# Design review: a nanobody against MyfA

The target was the fimbrial protein MyfA from Yersinia enterocolitica.

Target sequence: EPTVINSKDISATKTVKEGGSFSVEFKATENEIVSGKLDADTPAFHLVMSDSGEHKGWNVRPTGASEGGQMVSADGTRVDLHTNELSWDNDHWWIDDGSERVEATFFLAAGDEVKAGEYQFTGRVEEYVE

Starting nanobody, numbered sequentially along the chain: QVQLVESGGGLVQAGGSLRLSCAASGFTDDKYRMNWFRRAPGKEREFVAAISILRGDTFYTDSVQGRFTISRDHAKNTVSLQMNSLRPEDTAVYYCAASVSLGADIEYYWGQGTRVTVSA

The predicted pose of the binder on its target:
């Protein structure tokens, strides 16, 4: 019969979190933008919309001064935002995409003239099921 | 792997027309823009026109508005630039480029360029 000559108990805990939660992250991108005529499509904001629950898609609705899909400075200067990932329908962006994670990068278009300033975008993300 | 190949450049007299084409391959979705840029002798590369692949919206720099038309052939996965009423100042190497969202960044993929010469 084997003789046990050393022993040590081991234990650990692993947490399994509840899945399927709605969350939205919206941040200015980290690149610097220099005033003048843009020579490239230039990132400005990044959006991540998440939900592991069933859904059909997402709306991103500009609000307040940003209505029309613009970022706006305190002095009222407005610059159009564009995105490759979402469609535009009259007054908001949208996408039919039931994936758990959907992201969009909003950018300033090459060729646009952009004045120096501190710009803000405000909007509302809506998750829809039909 | 993304690859862009331009064609259609050449010599043309002022007032004439040319049609450039860009064959695109290696994309996995429609979430990008196709662009034309140009570089005239002694100058920096400048934006000319763009088309959103997902939405079909088009954009043009002022100096070509009304003369150039960017379009897309869905079946052939090609983008074209119809250049009408050409002027000597349109002489340049024209580049097809894709601006693609990669996370929070926009990354450009470039073709090799095709030369357009507009003689007086």
């Amino acid at each position: 019969e084997p003789t046990v000559i050393n022993s040590k108990d081991i234990s650990a805990t692993k947490t399994v979190k509840e899945g399927g939660s709605f969350s939205v992250e919206f941040k200015a991108t980290e690149n610097e933008i220099v005033s003048g005529k843009l020579d490239a499509d230039t990132p400005a904001f990044h959006l991540v919309m998440s939900d592991s629950g069933e859904h059909k898609g997402w709306n991103v609705r500009p609000t307040g001064a940003s209505e029309g899909g613009q970022m706006v400075s305190a002095d009222g200067t407005r610059v159009d935002l564009h995105t490759n990932e979402l469609s535009w329908d009259n007054d908001h962006w949208w996408i039919d995409d039931g994936s758990e994670r959907v992201e969009a990068t909003f950018f300033l278009a090459a060729g646009d003239e952009v004045k120096a300033g501190e710009y803000q975008f405000t909007g509302r993300v809506e998750e829809y099921v039909e | 792997q993304v690859q862009l190949v331009e064609s259609g450049g050449g010599l043309v007299q002022a007032g004439g027309s040319l049609r450039l084409s860009c064959a695109a391959s290696g994309f996995t979705d429609d979430k990008y823009r196709m662009n034309w840029f140009r570089r005239a002798p002694g100058k920096e590369r400048e934006f000319v026109a763009a088309i959103s692949i997902l939405r079909g919206d088009t954009f043009y720099t002022d100096s070509v508005q009304g003369r150039f038309t960017i379009s897309r052939d869905h079946a052939k996965n090609t983008v074209s630039l119809q250049m009408n009423s050409l002027r000597p100042e349109d002489t340049a190497v024209y580049y097809c480029a894709a601006s693609v969202s990669l996370g929070a960044d926009i990354e450009y993929y470039w073709g090799q360029g095709t030369r357009v010469t507009v003689s007086a």

All structures and outcomes described here were computed rather than measured.

## 1. L54F+V100L+S101T+A104P

Following L54F+V100L+S101T+A104P, predicted binding was probably impaired relative to the starting design, which remained the reference. In CDR2, Leu54 had rested against target Glu85 and Leu86, whereas the larger Phe54 lay against Leu86 and Ser87. In CDR3, Thr101 kept serine's hydrogen bond to target Asn84 but lost the one to Glu85. Binder Leu100 found no lasting partner, and Pro104 met target His46 as alanine had. The missing hydrogen bond may have mattered, but no mutation was tested alone.

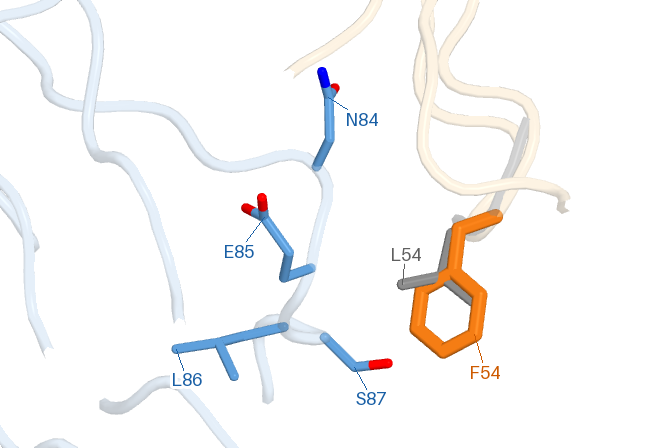
L54F is shown with the old side chain in gray, the new one in orange, and target Asn84, Glu85, Leu86 and Ser87 in blue. In every panel, a dashed line is a polar contact in that particular model; the discussion ignores those that don't recur across predictions.

## 2. K31H+L54Y+V100N+A104F

Against the reference, the K31H+L54Y+V100N+A104F variant lost heavily on predicted affinity. The mutations spanned all three CDRs. Binder Lys31, Leu54 and, marginally, Val100 had touched the target's Asn84–Leu86 loop segment, while Ala104 had met target His46. The variant could not be placed reliably on MyfA, so crowding by the new aromatic rings was only one possible explanation.

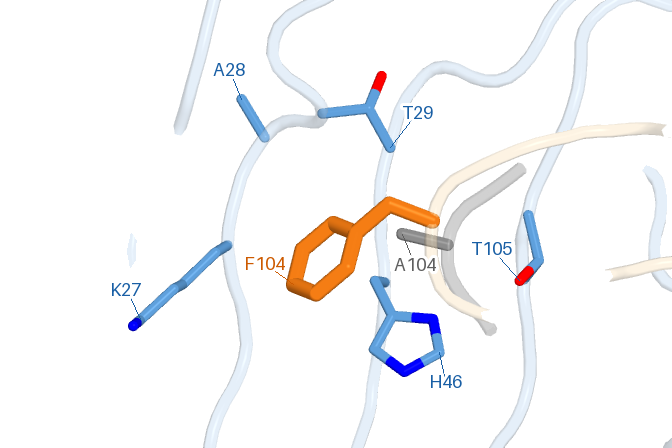
A104F is shown with target Lys27, Ala28, Thr29, His46 and Thr105.

## 3. D57N

The computed binding outcome for D57N, compared with the reference, was a loss. The mutation removed a negative charge from CDR2, but neither side chain consistently touched the target. Nearby, binder Leu54 traded target Glu85 for Ser87, and binder Arg55 left Ser87. Binder Arg33 and Phe59 both gained contact with target Ala109. These shifts did not clearly explain the result.

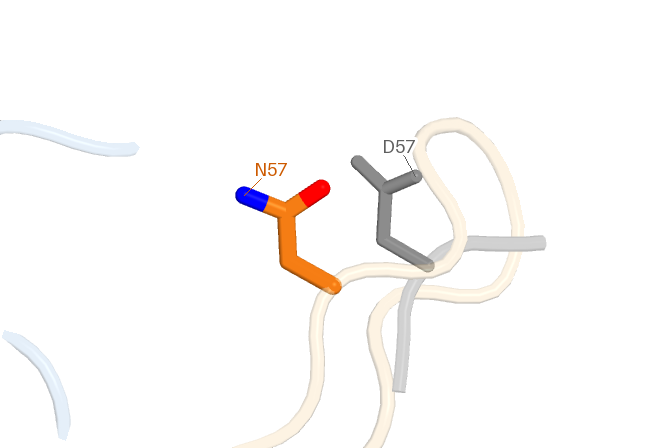
D57N is shown with no target residue close enough to draw.

## 4. R55V

For the R55V variant, predicted affinity held roughly steady, and the reference was kept. Arg55 in CDR2 had lain along target strand residues Ser87 and Trp88, which the shorter valine only grazed. Binder Leu54 also lost contact with target Glu85. Arginine's charge and reach therefore seemed dispensable here.

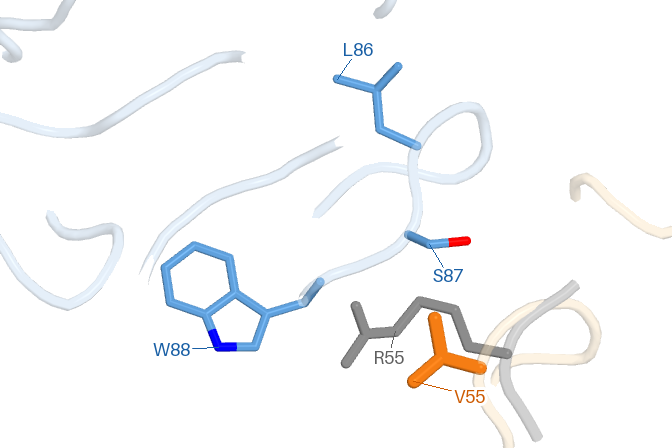
R55V is shown with target Leu86, Ser87 and Trp88.

## 5. R55Q+S99V+A104P+I106L

With R55Q+S99V+A104P+I106L included, the binder was predicted to outbind the reference, and it became the new reference. In CDR3, Ile106 had touched target Pro43 and Phe107. Leucine, which branches farther from the backbone, kept both and also reached target Asp41, Thr42 and Thr105. In CDR2, Gln55 hydrogen-bonded to the target backbone at Thr83 and Leu86.

Binder Val99 gave up serine's hydrogen bond to target Asp41 but retained the backbone bond to target Asn84, a residue with which binder Lys31 lost its contact and Ser101 its hydrogen bond. Binder Pro104 stayed against target His46 and may have stiffened CDR3. Broader packing and the new hydrogen bonds plausibly outweighed the losses, although no single mutation could be credited.

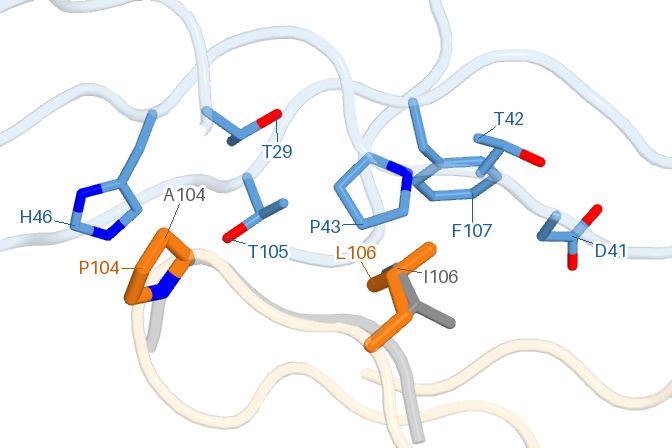
I106L and A104P are shown with target Asp41, Thr42, Pro43, His46, Thr105 and Phe107.

## 6. S52N+L54K+Q55G+L106I

With S52N+L54K+Q55G+L106I installed, the nanobody was modelled as an inferior binder. In CDR2, Asn52 only brushed the target, Lys54 lost leucine's packing against target Glu85 and Leu86, and Gly55 lost glutamine's hydrogen bonds. In CDR3, Ile106 no longer reached target Thr42 or Thr105. Contact thinned in both loops, and either could have been responsible.

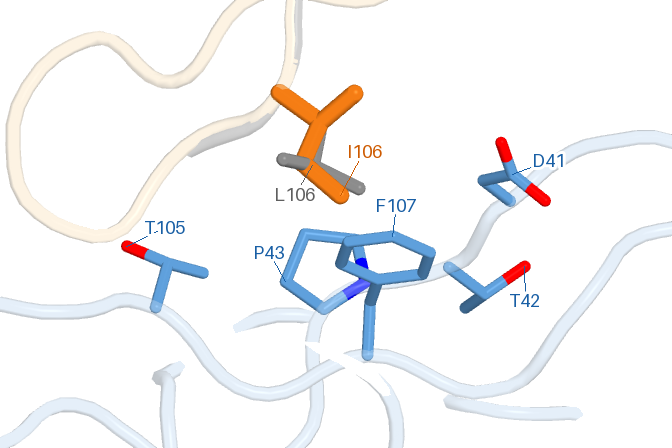
L106I is shown with target Asp41, Thr42, Pro43, Thr105 and Phe107.

## 7. N35R

Following N35R, the complex showed severely impaired predicted binding. Asn35 in CDR1 had hydrogen-bonded to Asp41 in a target loop. Arg35 formed a salt bridge with that aspartate, but binder Arg33 lost its own bridge to it, along with its contact with target Phe107. Framework Phe47 also parted from target Ala110. The second arginine apparently competed with a better-placed one, and new hydrogen bonds from binder Gln55 and Tyr108 did not compensate.

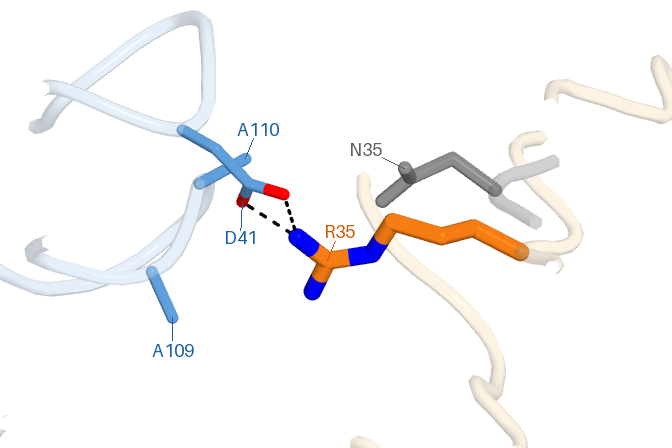
N35R is shown with target Asp41, Ala109 and Ala110.

## 8. R33V

Against the reference, the R33V variant lost by a wide margin on computed affinity. Arg33 in CDR1 had paired its charge with target Asp41 and leaned on target Phe107. Short, neutral valine could offer neither that charge nor that reach, and no dependable binding arrangement emerged. Together with N35R, this suggested that Arg33 anchored the interface.

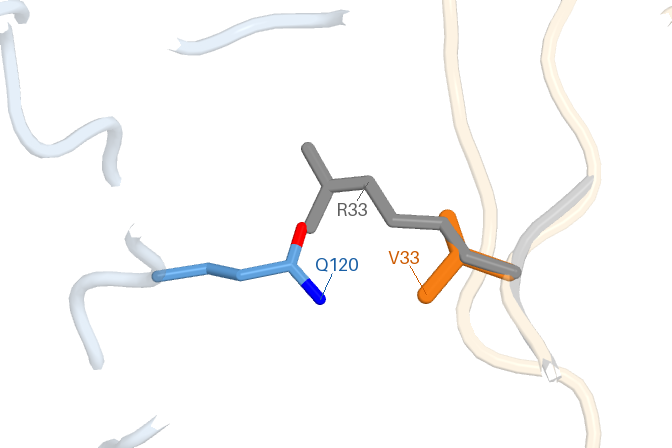
R33V is shown near target Gln120, with the old binder laid onto the new pose.

## 9. Q55N

The predicted binding outcome for Q55N was a wash, so the reference kept glutamine. The shorter amide in CDR2 still touched target Ser87 but lost the hydrogen bonds to the backbone of target Thr83 and Leu86. Elsewhere, binder Arg33 gained a hydrogen bond to target His82, while some framework packing disappeared. Glutamine's bonds were evidently either minor or offset.

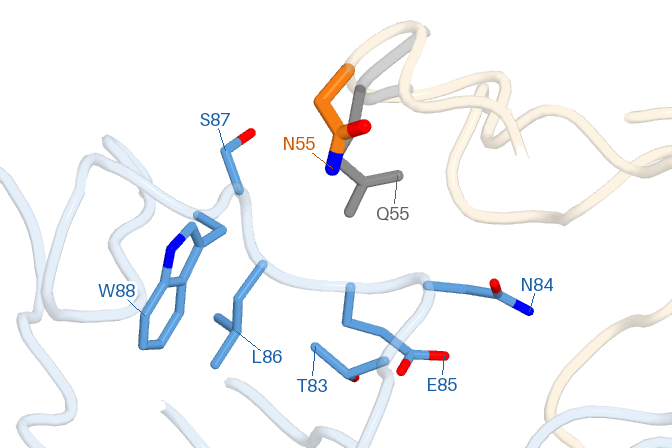
Q55N is shown with target residues Thr83 through Trp88.

## 10. L102V

For the L102V variant, predicted affinity improved, and the mutation was carried forward. Neither leucine nor valine at this CDR3 position made lasting contact with MyfA, although binder Tyr108 gained a hydrogen bond to target Asp41. The smaller, beta-branched residue may have adjusted the loop's shape, but the contacts did not establish a cause.

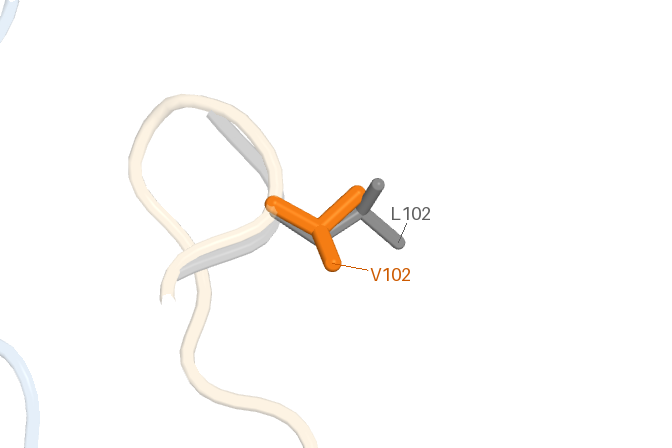
L102V is shown with no target residue within drawing range.

## 11. Q55G

With Q55G included, the binder was expected to fall far short of the reference. In that reference, Gln55 lay against target Ser87 and Trp88 and hydrogen-bonded to the Trp88 backbone. Glycine kept none of this. Despite some new contacts, losses spread beyond CDR2: binder Lys31 lost a salt bridge to target Asp97, binder Asn35 its hydrogen bond to target Asp41, and framework Phe37 its contact with target Ala110.

Since valine and asparagine had been tolerated in earlier backgrounds, the likely problem was glycine's flexibility or its lack of any side chain.

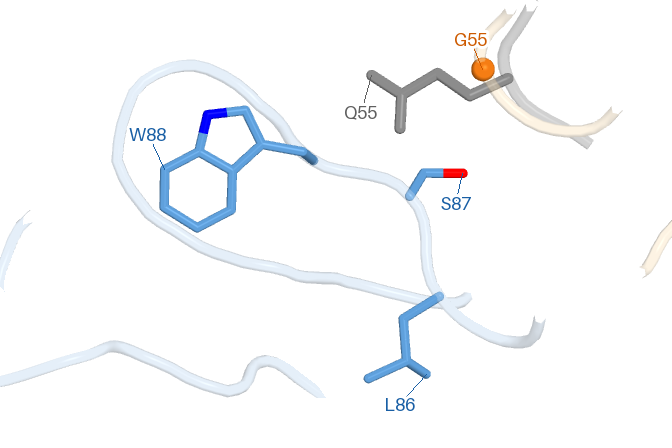
Q55G is shown with target Leu86, Ser87 and Trp88.

## 12. S52K

With S52K installed, the nanobody was predicted to be a superior binder and became the reference. Ser52 in CDR2 had lacked a stable partner. Lysine hydrogen-bonded to the target backbone at Thr83 and Leu86, presumably because its long chain delivered an amino group to carbonyls beyond serine's reach. The gain came even though binder Tyr108 lost its recently acquired hydrogen bond to target Asp41.

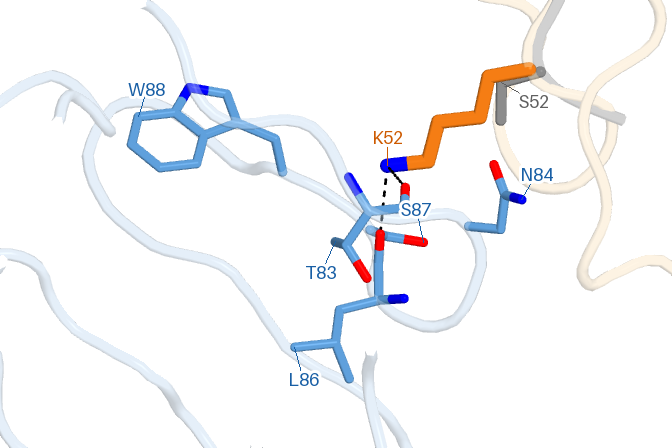
S52K is shown with target Thr83, Asn84, Leu86, Ser87 and Trp88.

## 13. D29N+M34I

Following D29N+M34I, the complex showed slightly improved predicted binding, and both mutations were kept. Neither CDR1 position engaged the target consistently, before or after. The only new contact was between neighbouring binder Arg33 and target Asn84. A subtle repositioning of CDR1 was plausible, but the two mutations' effects could not be separated.

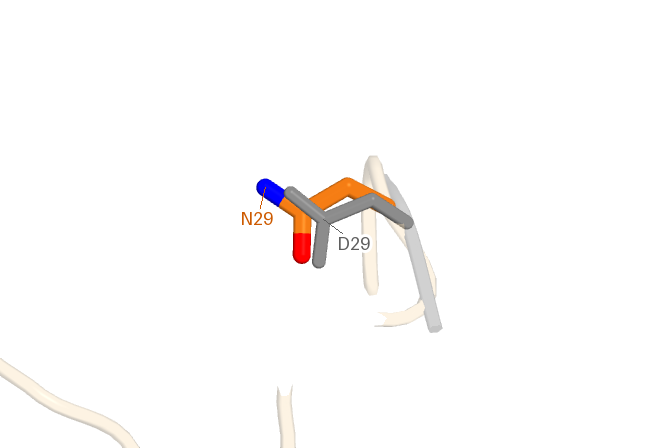
D29N is shown with no target residue near enough to include.

## 14. L54N

Against the reference, the L54N variant lost on predicted affinity and was not kept. Asn54 in CDR2 exchanged leucine's packing against target Glu85 and Leu86 for a hydrogen bond to the backbone of target Asn84. Binder Gln55 also stopped packing against target Trp88, while binder Val99 and Tyr108 gained contacts with target Asp41. Shielding an amide from water is costly, and its new bond probably did not repay the lost nonpolar contact.

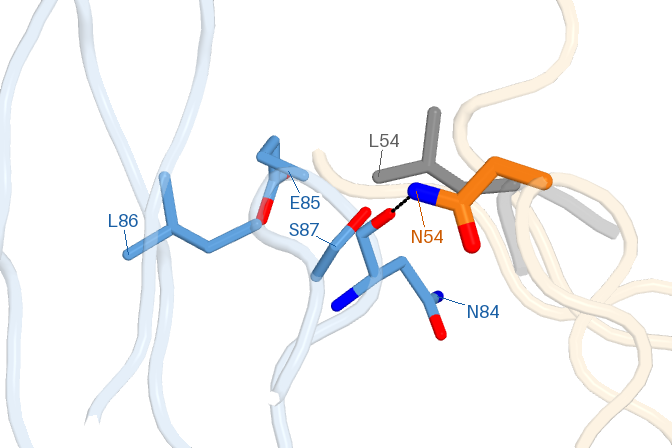
L54N is shown with target Asn84, Glu85, Leu86 and Ser87.

## Final design

The best design was variant 13, which carried D29N+M34I+S52K+R55Q+S99V+L102V+A104P+I106L. It was predicted to bind far better than the starting nanobody, and its interface was modelled with confidence.

Final sequence: QVQLVESGGGLVQAGGSLRLSCAASGFTNDKYRINWFRRAPGKEREFVAAIKILQGDTFYTDSVQGRFTISRDHAKNTVSLQMNSLRPEDTAVYYCAAVVSVGPDLEYYWGQGTRVTVSA

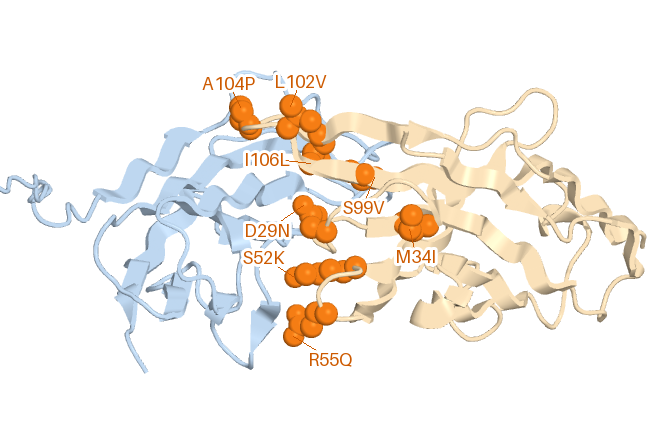
The final complex is shown with MyfA in pale blue, the nanobody in pale orange and the mutated side chains as orange spheres.

## What MyfA wanted from a binder

Around target Asp41, the predictions favored a salt bridge from binder Arg33, supported by the small amide of Asn35 and by Tyr108 bonding to the target backbone. Nonpolar contacts surrounded this polar centre. In the best design, binder Leu106 covered target Pro43 and Phe107, binder Pro104 met target His46, and framework Phe37 and Phe47 rested on target Ala110, although none of these was tested alone.

Along target Thr83–Trp88, the predictions favored a long hydrogen-bond donor, lysine, at binder position 52 and a hydrophobic leucine at 54. Position 55 accepted several side chains, but not glycine. Away from direct contact, valine was preferred to leucine at binder position 102.

The predictions argued most strongly against removing binder Arg33, adding a rival arginine at 35 or placing glycine at 55. They also disfavored asparagine at 54 or 57, and the combined mutations that put aromatic rings at 54 and 104. A new salt bridge or hydrogen bond did not guarantee better predicted binding when it displaced existing contacts.